The target is methylmalonyl-CoA mutase from Thermodesulfobacteriota, possibly a single domain of the enzyme.

Target sequence: MGEKKIRILLTIARFDGHDRGVRQLARKLRDFGMEVIFTRFVLPRDVVTSAIQEDVDVVGISFSVGGHKSITSETIKGLRESKRGDILVIVGGVVPDDDVPELIRMGVGKTFGPGSSAADITQYIKDHVASVRE

Starting binder, a 77-residue minibinder: MIEELKKILEKMKYRAIFKLNKETGKFSLIYWDEKGEWKVLKVKLPAEEVFKFLKEQGFIPYPEKGYTNYYPKNFNQ

Structure prediction before any mutation:
């Protein structure tokens, strides 16, 4: 009788010390009923491997020290090459507004700046994942 | 609904994925629209009709444990 939960991989660079926000988000998303897997990555391939191994519905990548264009591009490319382009990718944290259009063109569903609420993020995810639609 | 799917694919075929949920037997269409935005559409057709449509459109199945993703031949090239 269990209802399948949305499973999200939340990830941040291994040595990025600005992780308080994403850890708080993980807790809040769990409170909203999601399964949250929190990881740290060294290379974009680590994100892809984790997403596939964990069979997630969503990947959320938190940025605060740059690299958002290259890391996100490689992550999306890797998911598509593995025939998992059905996984929704969202990007959060400090992302310059000027870079948002390029991220969307890469295939990012939405970006969420530092002030975004967990409720808004949850609603967006519920509306845009394919595997849990009723 | 077939006509709606055809209209989307006229412009977005190489940026569209159909996903079969094996537990429900239902399809979703994932595509990136003209602005690049991620969109999901519930496919409200009998599964047999969708299988026929996907075969006619040249989508390739990639089956997994709980779902099958159907990709166009030249996805996002």

The site includes the target's helical R80, the loop from K83 to I87, strand residue L88, a patch around G107 and G109, and the C-terminal stretch from H128. All structures and binding changes described here are computed predictions, unconfirmed by measurement. Each variant makes substitutions in the binder, starting from the best design so far.

## Variant 1: K35I and F75L

Binder loop residue K35 grazes target I104, and F75 rests against target R80. The pair produces weaker predicted binding and is dropped. I35 only brushes target R105, while L75 has no lasting contact. Losing an aromatic face against arginine is the likely cost.

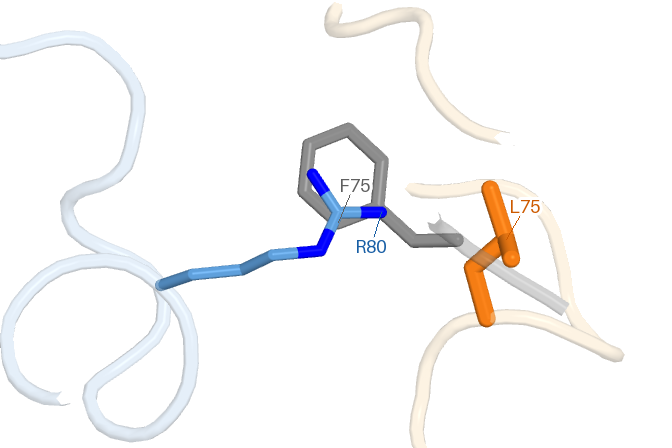
F75L beside target R80, with the old side chain gray, the new one orange and target residues blue. Here and below, any dashes link polar atoms that lie close in one sampled model; the description keeps to bonds found in a majority of the models.

## Variant 2: I17V and K35L

I17, on the binder's first strand, lies against target G85, and K35 skims target I104. Predicted affinity falls below that of the starting design. L35 remains peripheral, but V17 loses the glycine contact, suggesting that valine is too short.

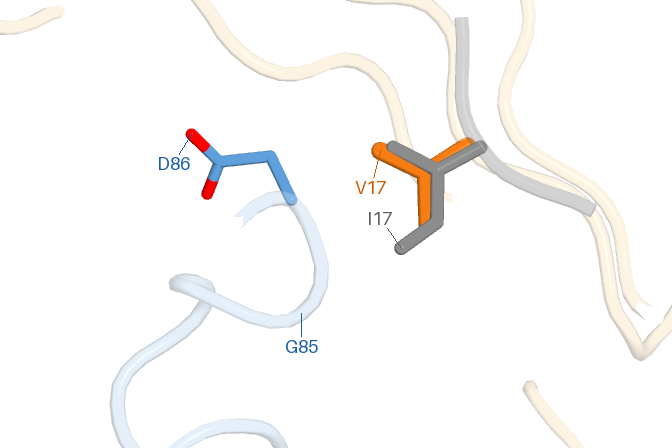
I17V near target G85 and D86.

## Variant 3: W38V and Y71Q

Binder W38, on strand 3, nestles among target D86, I87, L88, G109 and H128, hydrogen-bonding to the H128 backbone. Binder Y71, on strand 5, bonds to the target backbone from K83 to G85. This variant is predicted to engage the target far less strongly. No reliable bound arrangement emerges, so the idea that it loses essential anchors remains an inference.

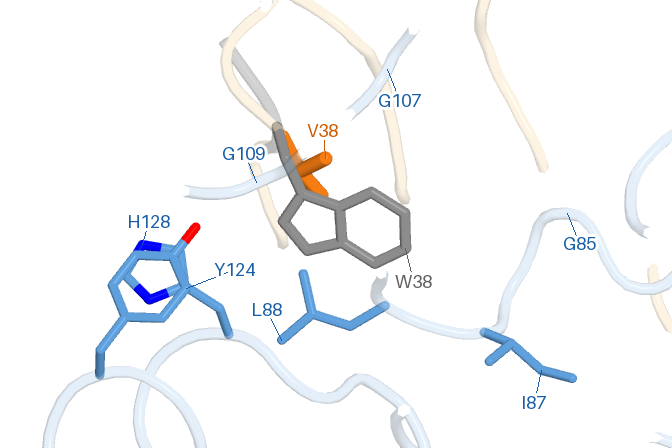
W38V laid onto the earlier pose, near target I87, L88, G109 and H128.

## Variant 4: Y67F and N76D

Binder Y67, on strand 5, touches and hydrogen-bonds to target R84, while loop residue N76 scarcely reaches target R80. The modelled hold is firmer, and both substitutions carry forward. F67 still leans on target R84, and D76 forms a salt bridge with target R80. That charge pairing plausibly outweighs the lost hydrogen bond, though neither substitution is tested alone.

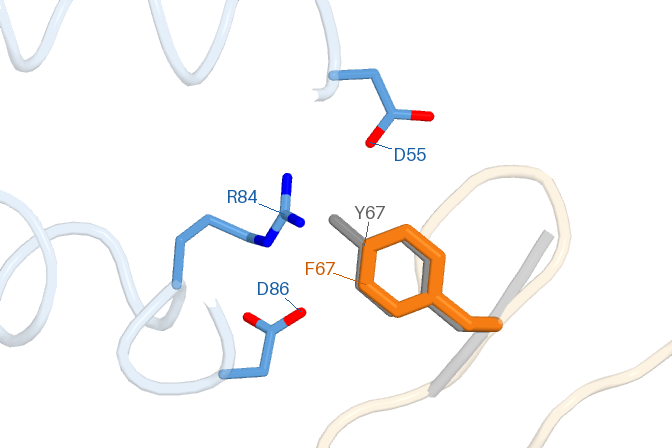
Y67F with target D55, R84 and D86.

## Variant 5: N69Y and Y71E

Binder N69, on strand 5, hydrogen-bonds to target D86 and the K83 backbone, and Y71 to the backbone of target R84 and G85. Affinity is estimated to be lower than that of the best design so far. Y69 spreads along the target loop and E71 forms a salt bridge with target K83, but F67 loses target R84. The new contacts apparently cannot replace the original network.

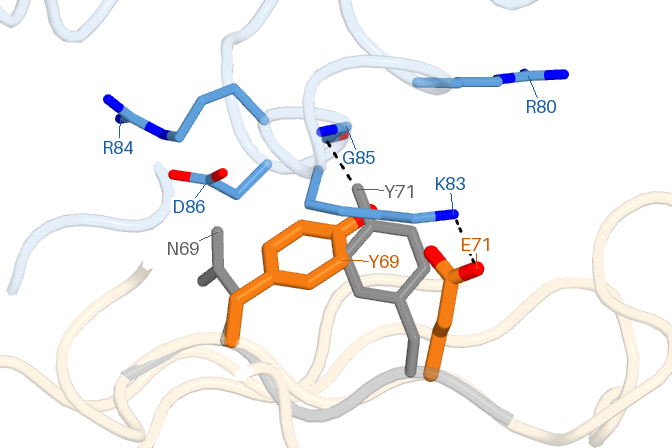
N69Y and Y71E with target R80 and K83 through D86.

## Variant 6: K42R and Q77E

Binder K42, on strand 3, now only brushes target E134, and terminal Q77 has no stable partner. Following these substitutions, predicted binding is enhanced, and both are kept. R42 hydrogen-bonds to the backbone of target V129, A130 and S131 and touches V132, while E77 stays unengaged. Arginine's branched hydrogen-bond donor suits exposed carbonyls, which may explain the pair's gain.

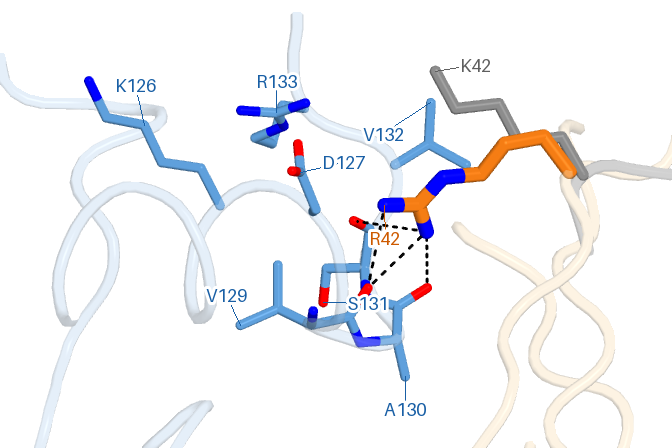
K42R beside target V129, A130, S131 and V132.

## Variant 7: Y14N and W38R

Binder loop residue Y14 lies outside the interface, whereas W38 fills the patch around target L88 and H128. The result is tighter predicted binding, making this the best design so far. N14 remains free. R38 touches fewer residues, but retains target L88, G109 and the H128 backbone bond, and adds a bond to the D86 backbone. Hydrogen bonding may matter more here than bulk.

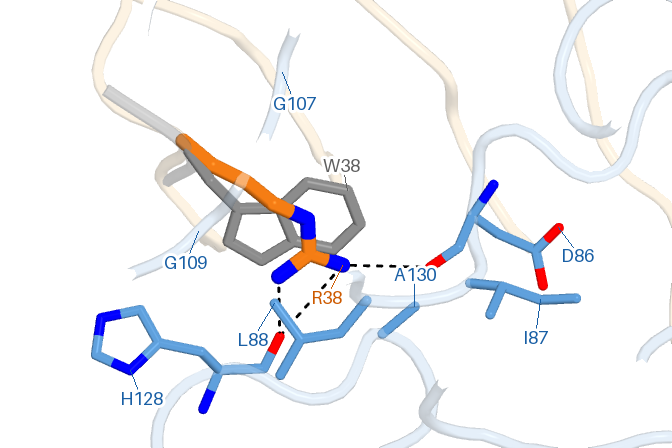
W38R among target D86, L88, G109 and H128.

## Variant 8: K35N and V43I

In the binder's loops, K35 grazes target I104 and V43 has no persistent contact. Computed affinity stands about level with that of the best design so far, which is retained. N35 merely skims target R105 and I43 stays unengaged, consistent with peripheral roles.

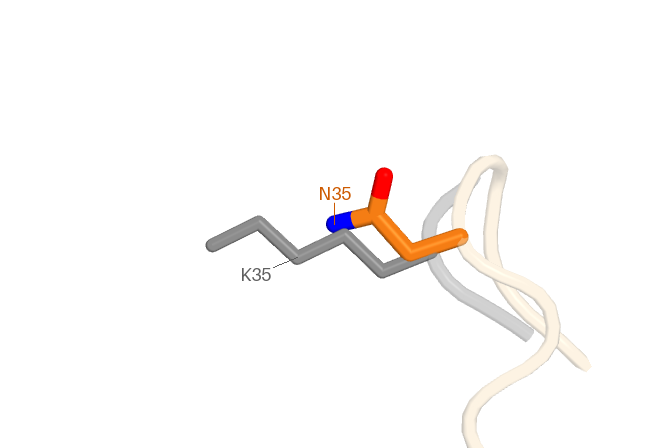
K35N, with no target residue close enough to draw.

## Variant 9: Y71D and D76N

Binder Y71 holds the target's K83 loop, and D76 pairs with target R80. The variant is expected to engage the target much less strongly. D71 loses contact, N76 cannot form the salt bridge, and binder F67 and N69 also lose interactions. Removing neighboring supports together probably loosens this whole edge.

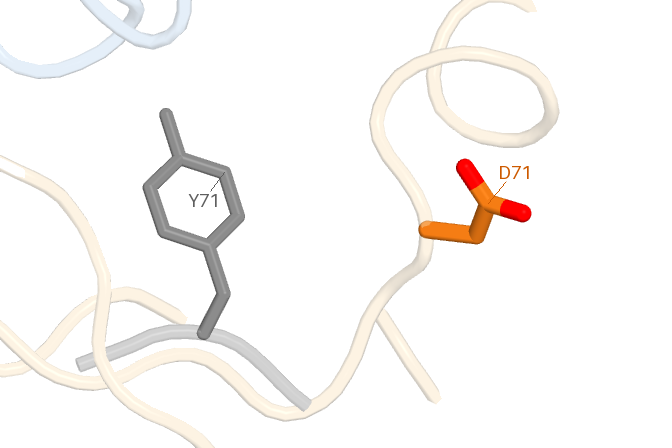
Y71D, with the old binder laid onto the new pose and no target residue close enough to draw.

## Variant 10: Y71I and F75M

Binder Y71 and F75 lie against target K83 and R80, respectively. Judged against the best design so far, the modelled hold is far looser. I71 still touches target K83 but makes no backbone bonds, and M75 loses target R80. Hydrophobicity alone seems a poor replacement for these aromatic side chains.

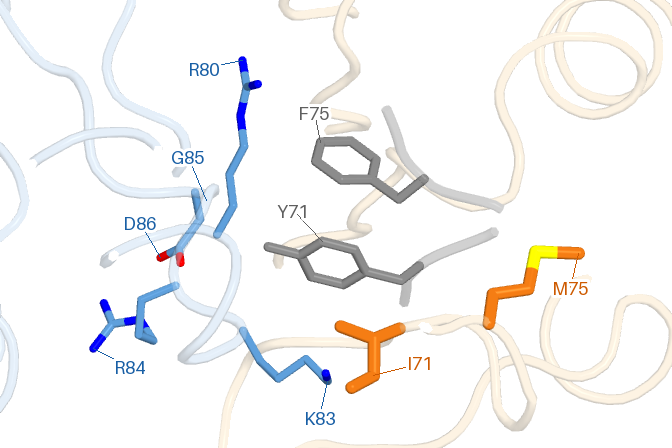
Y71I and F75M with target R80 and K83 through D86.

## Variant 11: G25R and E64G

Neither binder G25, on strand 2, nor E64, on strand 4, steadily contacts the target. Estimated affinity is close to that of the best design so far, and neither substitution is kept. The new residues also lack partners, which probably explains the indifference.

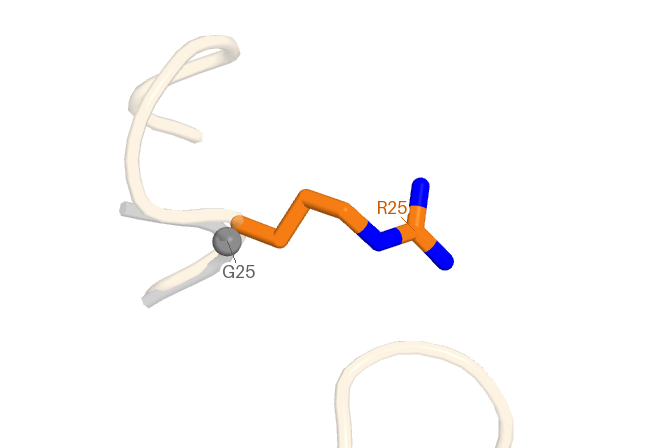
G25R, with no target residue near enough to show.

## Variant 12: S28A and E64G

Binder S28, on strand 2, hydrogen-bonds to the backbone of target A130, while E64 is unengaged. Predicted binding is essentially unaltered, and the variant is set aside. A28 loses the bond and G64 adds nothing, so that bond appears dispensable.

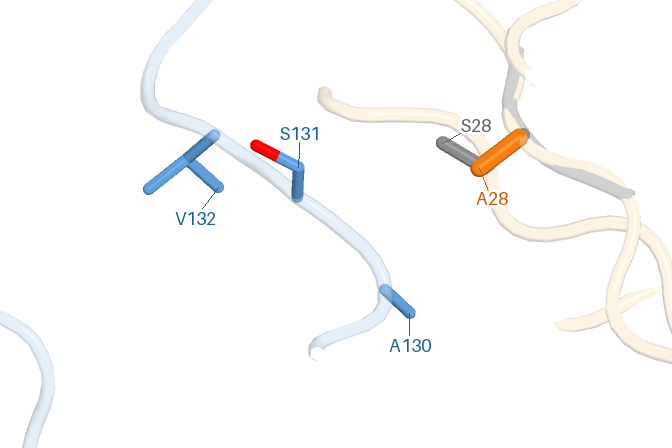
S28A near target A130, S131 and V132.

## Variant 13: R38F and D76Q

Binder R38 bonds to the backbone of target D86 and H128, and D76 pairs with target R80. These substitutions produce much weaker predicted binding. F38 fits against target L88, G109 and H128 without hydrogen bonds, and Q76 only grazes target R80. Either polar loss could account for the decline.

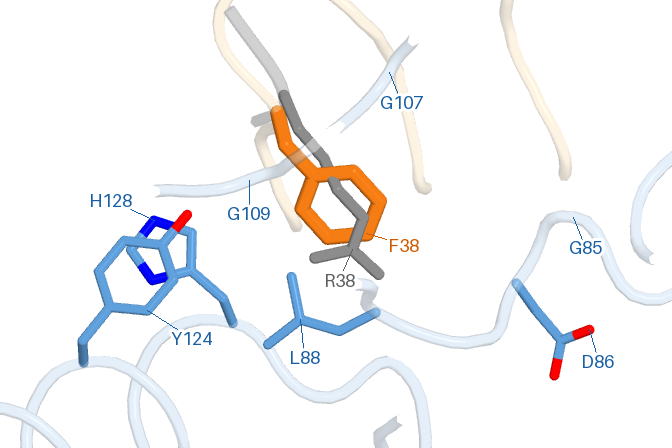
R38F among target D86, L88, G109 and H128.

## Variant 14: Y62R and F75Y

Binder Y62, on strand 4, touches target K83, and F75 touches target R80. Predicted affinity stands far below that of the best design so far. Both contacts persist, so they do not explain the result. Repulsion between binder R62 and target K83 is one possibility.

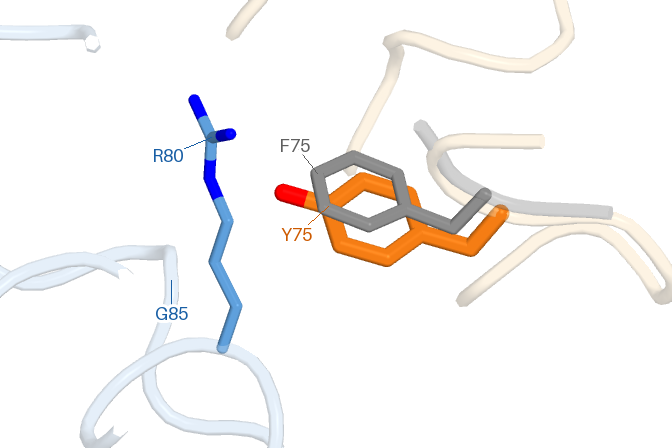
F75Y with target R80 and G85.

## Variant 15: S28V and N69L

Binder S28 hydrogen-bonds to target A130, and N69 to target K83 and D86. In the model, this variant engages the target less strongly. V28 meets target V132, and L69 rests on target R84 and D86 without hydrogen bonding. Since alanine is tolerated at binder position 28, losing N69 is the likelier cause.

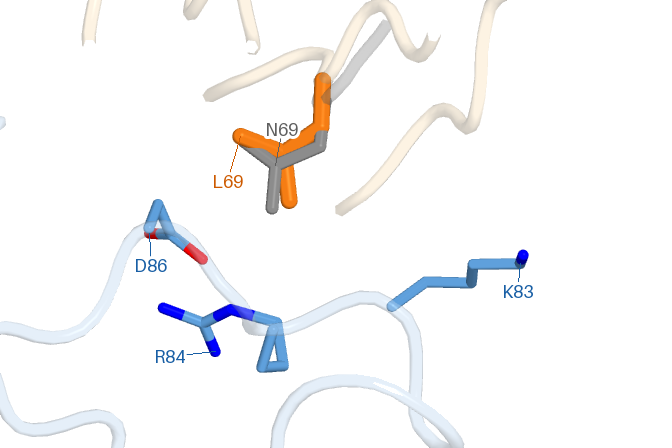
N69L with target K83, R84 and D86.

## Variant 16: I17V and K19M

On binder strand 1, I17 touches target G85, and K19 forms a salt bridge with target D86 despite the nearby positive R84. The predicted hold is looser. V17 again falls short, while M19 contacts target D86, A130 and S131 without charge pairing. Both losses may contribute.

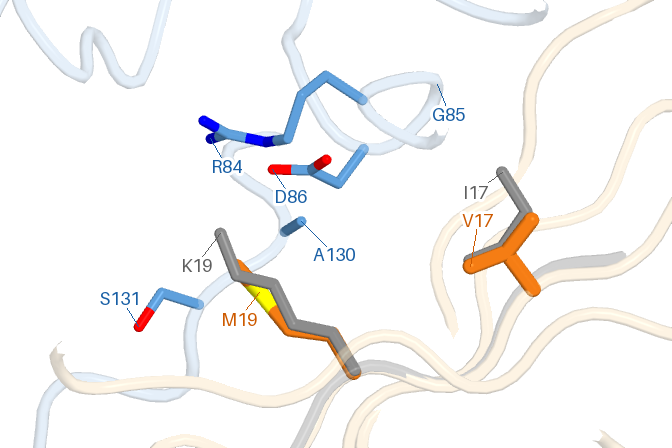
K19M and I17V with target R84, G85, D86, A130 and S131.

## Variant 17: I17Y and Y71Q

Binder I17 sits against target G85, and Y71 bonds to the backbone of target R84 and G85. Affinity is estimated to be far lower. Y17 gains backbone bonds to target G85 and D86, but Q71 hardly reaches target K83. As in every pair that removes binder Y71, its loss is a likely cause.

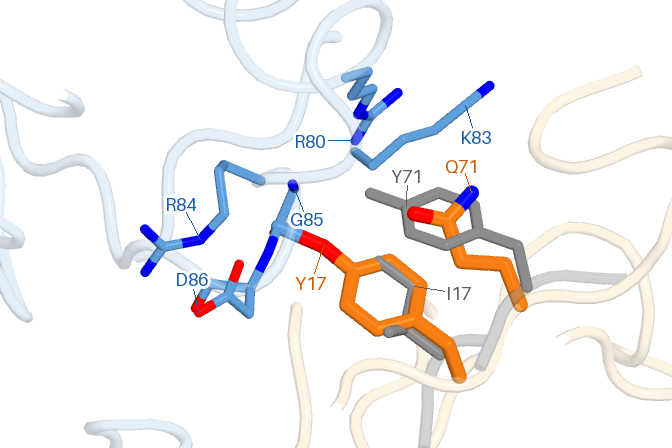
I17Y and Y71Q with target R80 and K83 through D86.

## What the predictions favor

The best design overall is variant 7, carrying Y14N, W38R, K42R, Y67F, N76D and Q77E. Its predicted binding is far better than the starting design's, and its interface is confidently modelled.

Final sequence: MIEELKKILEKMKNRAIFKLNKETGKFSLIYWDEKGERKVLRVKLPAEEVFKFLKEQGFIPYPEKGFTNYYPKNFDE

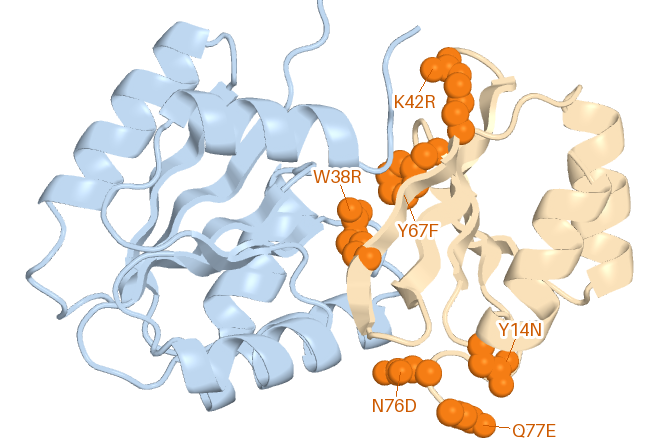
The final complex, with the target pale blue, the binder pale orange and side chains that differ from the start as orange spheres.

The predictions favor a binder that hydrogen-bonds to this target's exposed backbone and complements its charges. That means arginine at binder position 38, asparagine at 69 and tyrosine at 71, with K19 facing target D86 and D76 facing target R80. Arginine at 42 accompanies a gain, although its backbone bonds do not persist in the final model. Binder I17 and the rings of Y62, F67 and F75 supply close packing.

Because substitutions come in pairs, these assignments remain inferences. Binder positions 25, 43 and 64 look tolerant. The predictions argue against shortening I17, replacing Y71 or F75, neutralizing D76, or trading the polar side chains at 19, 38 and 69 for purely hydrophobic ones.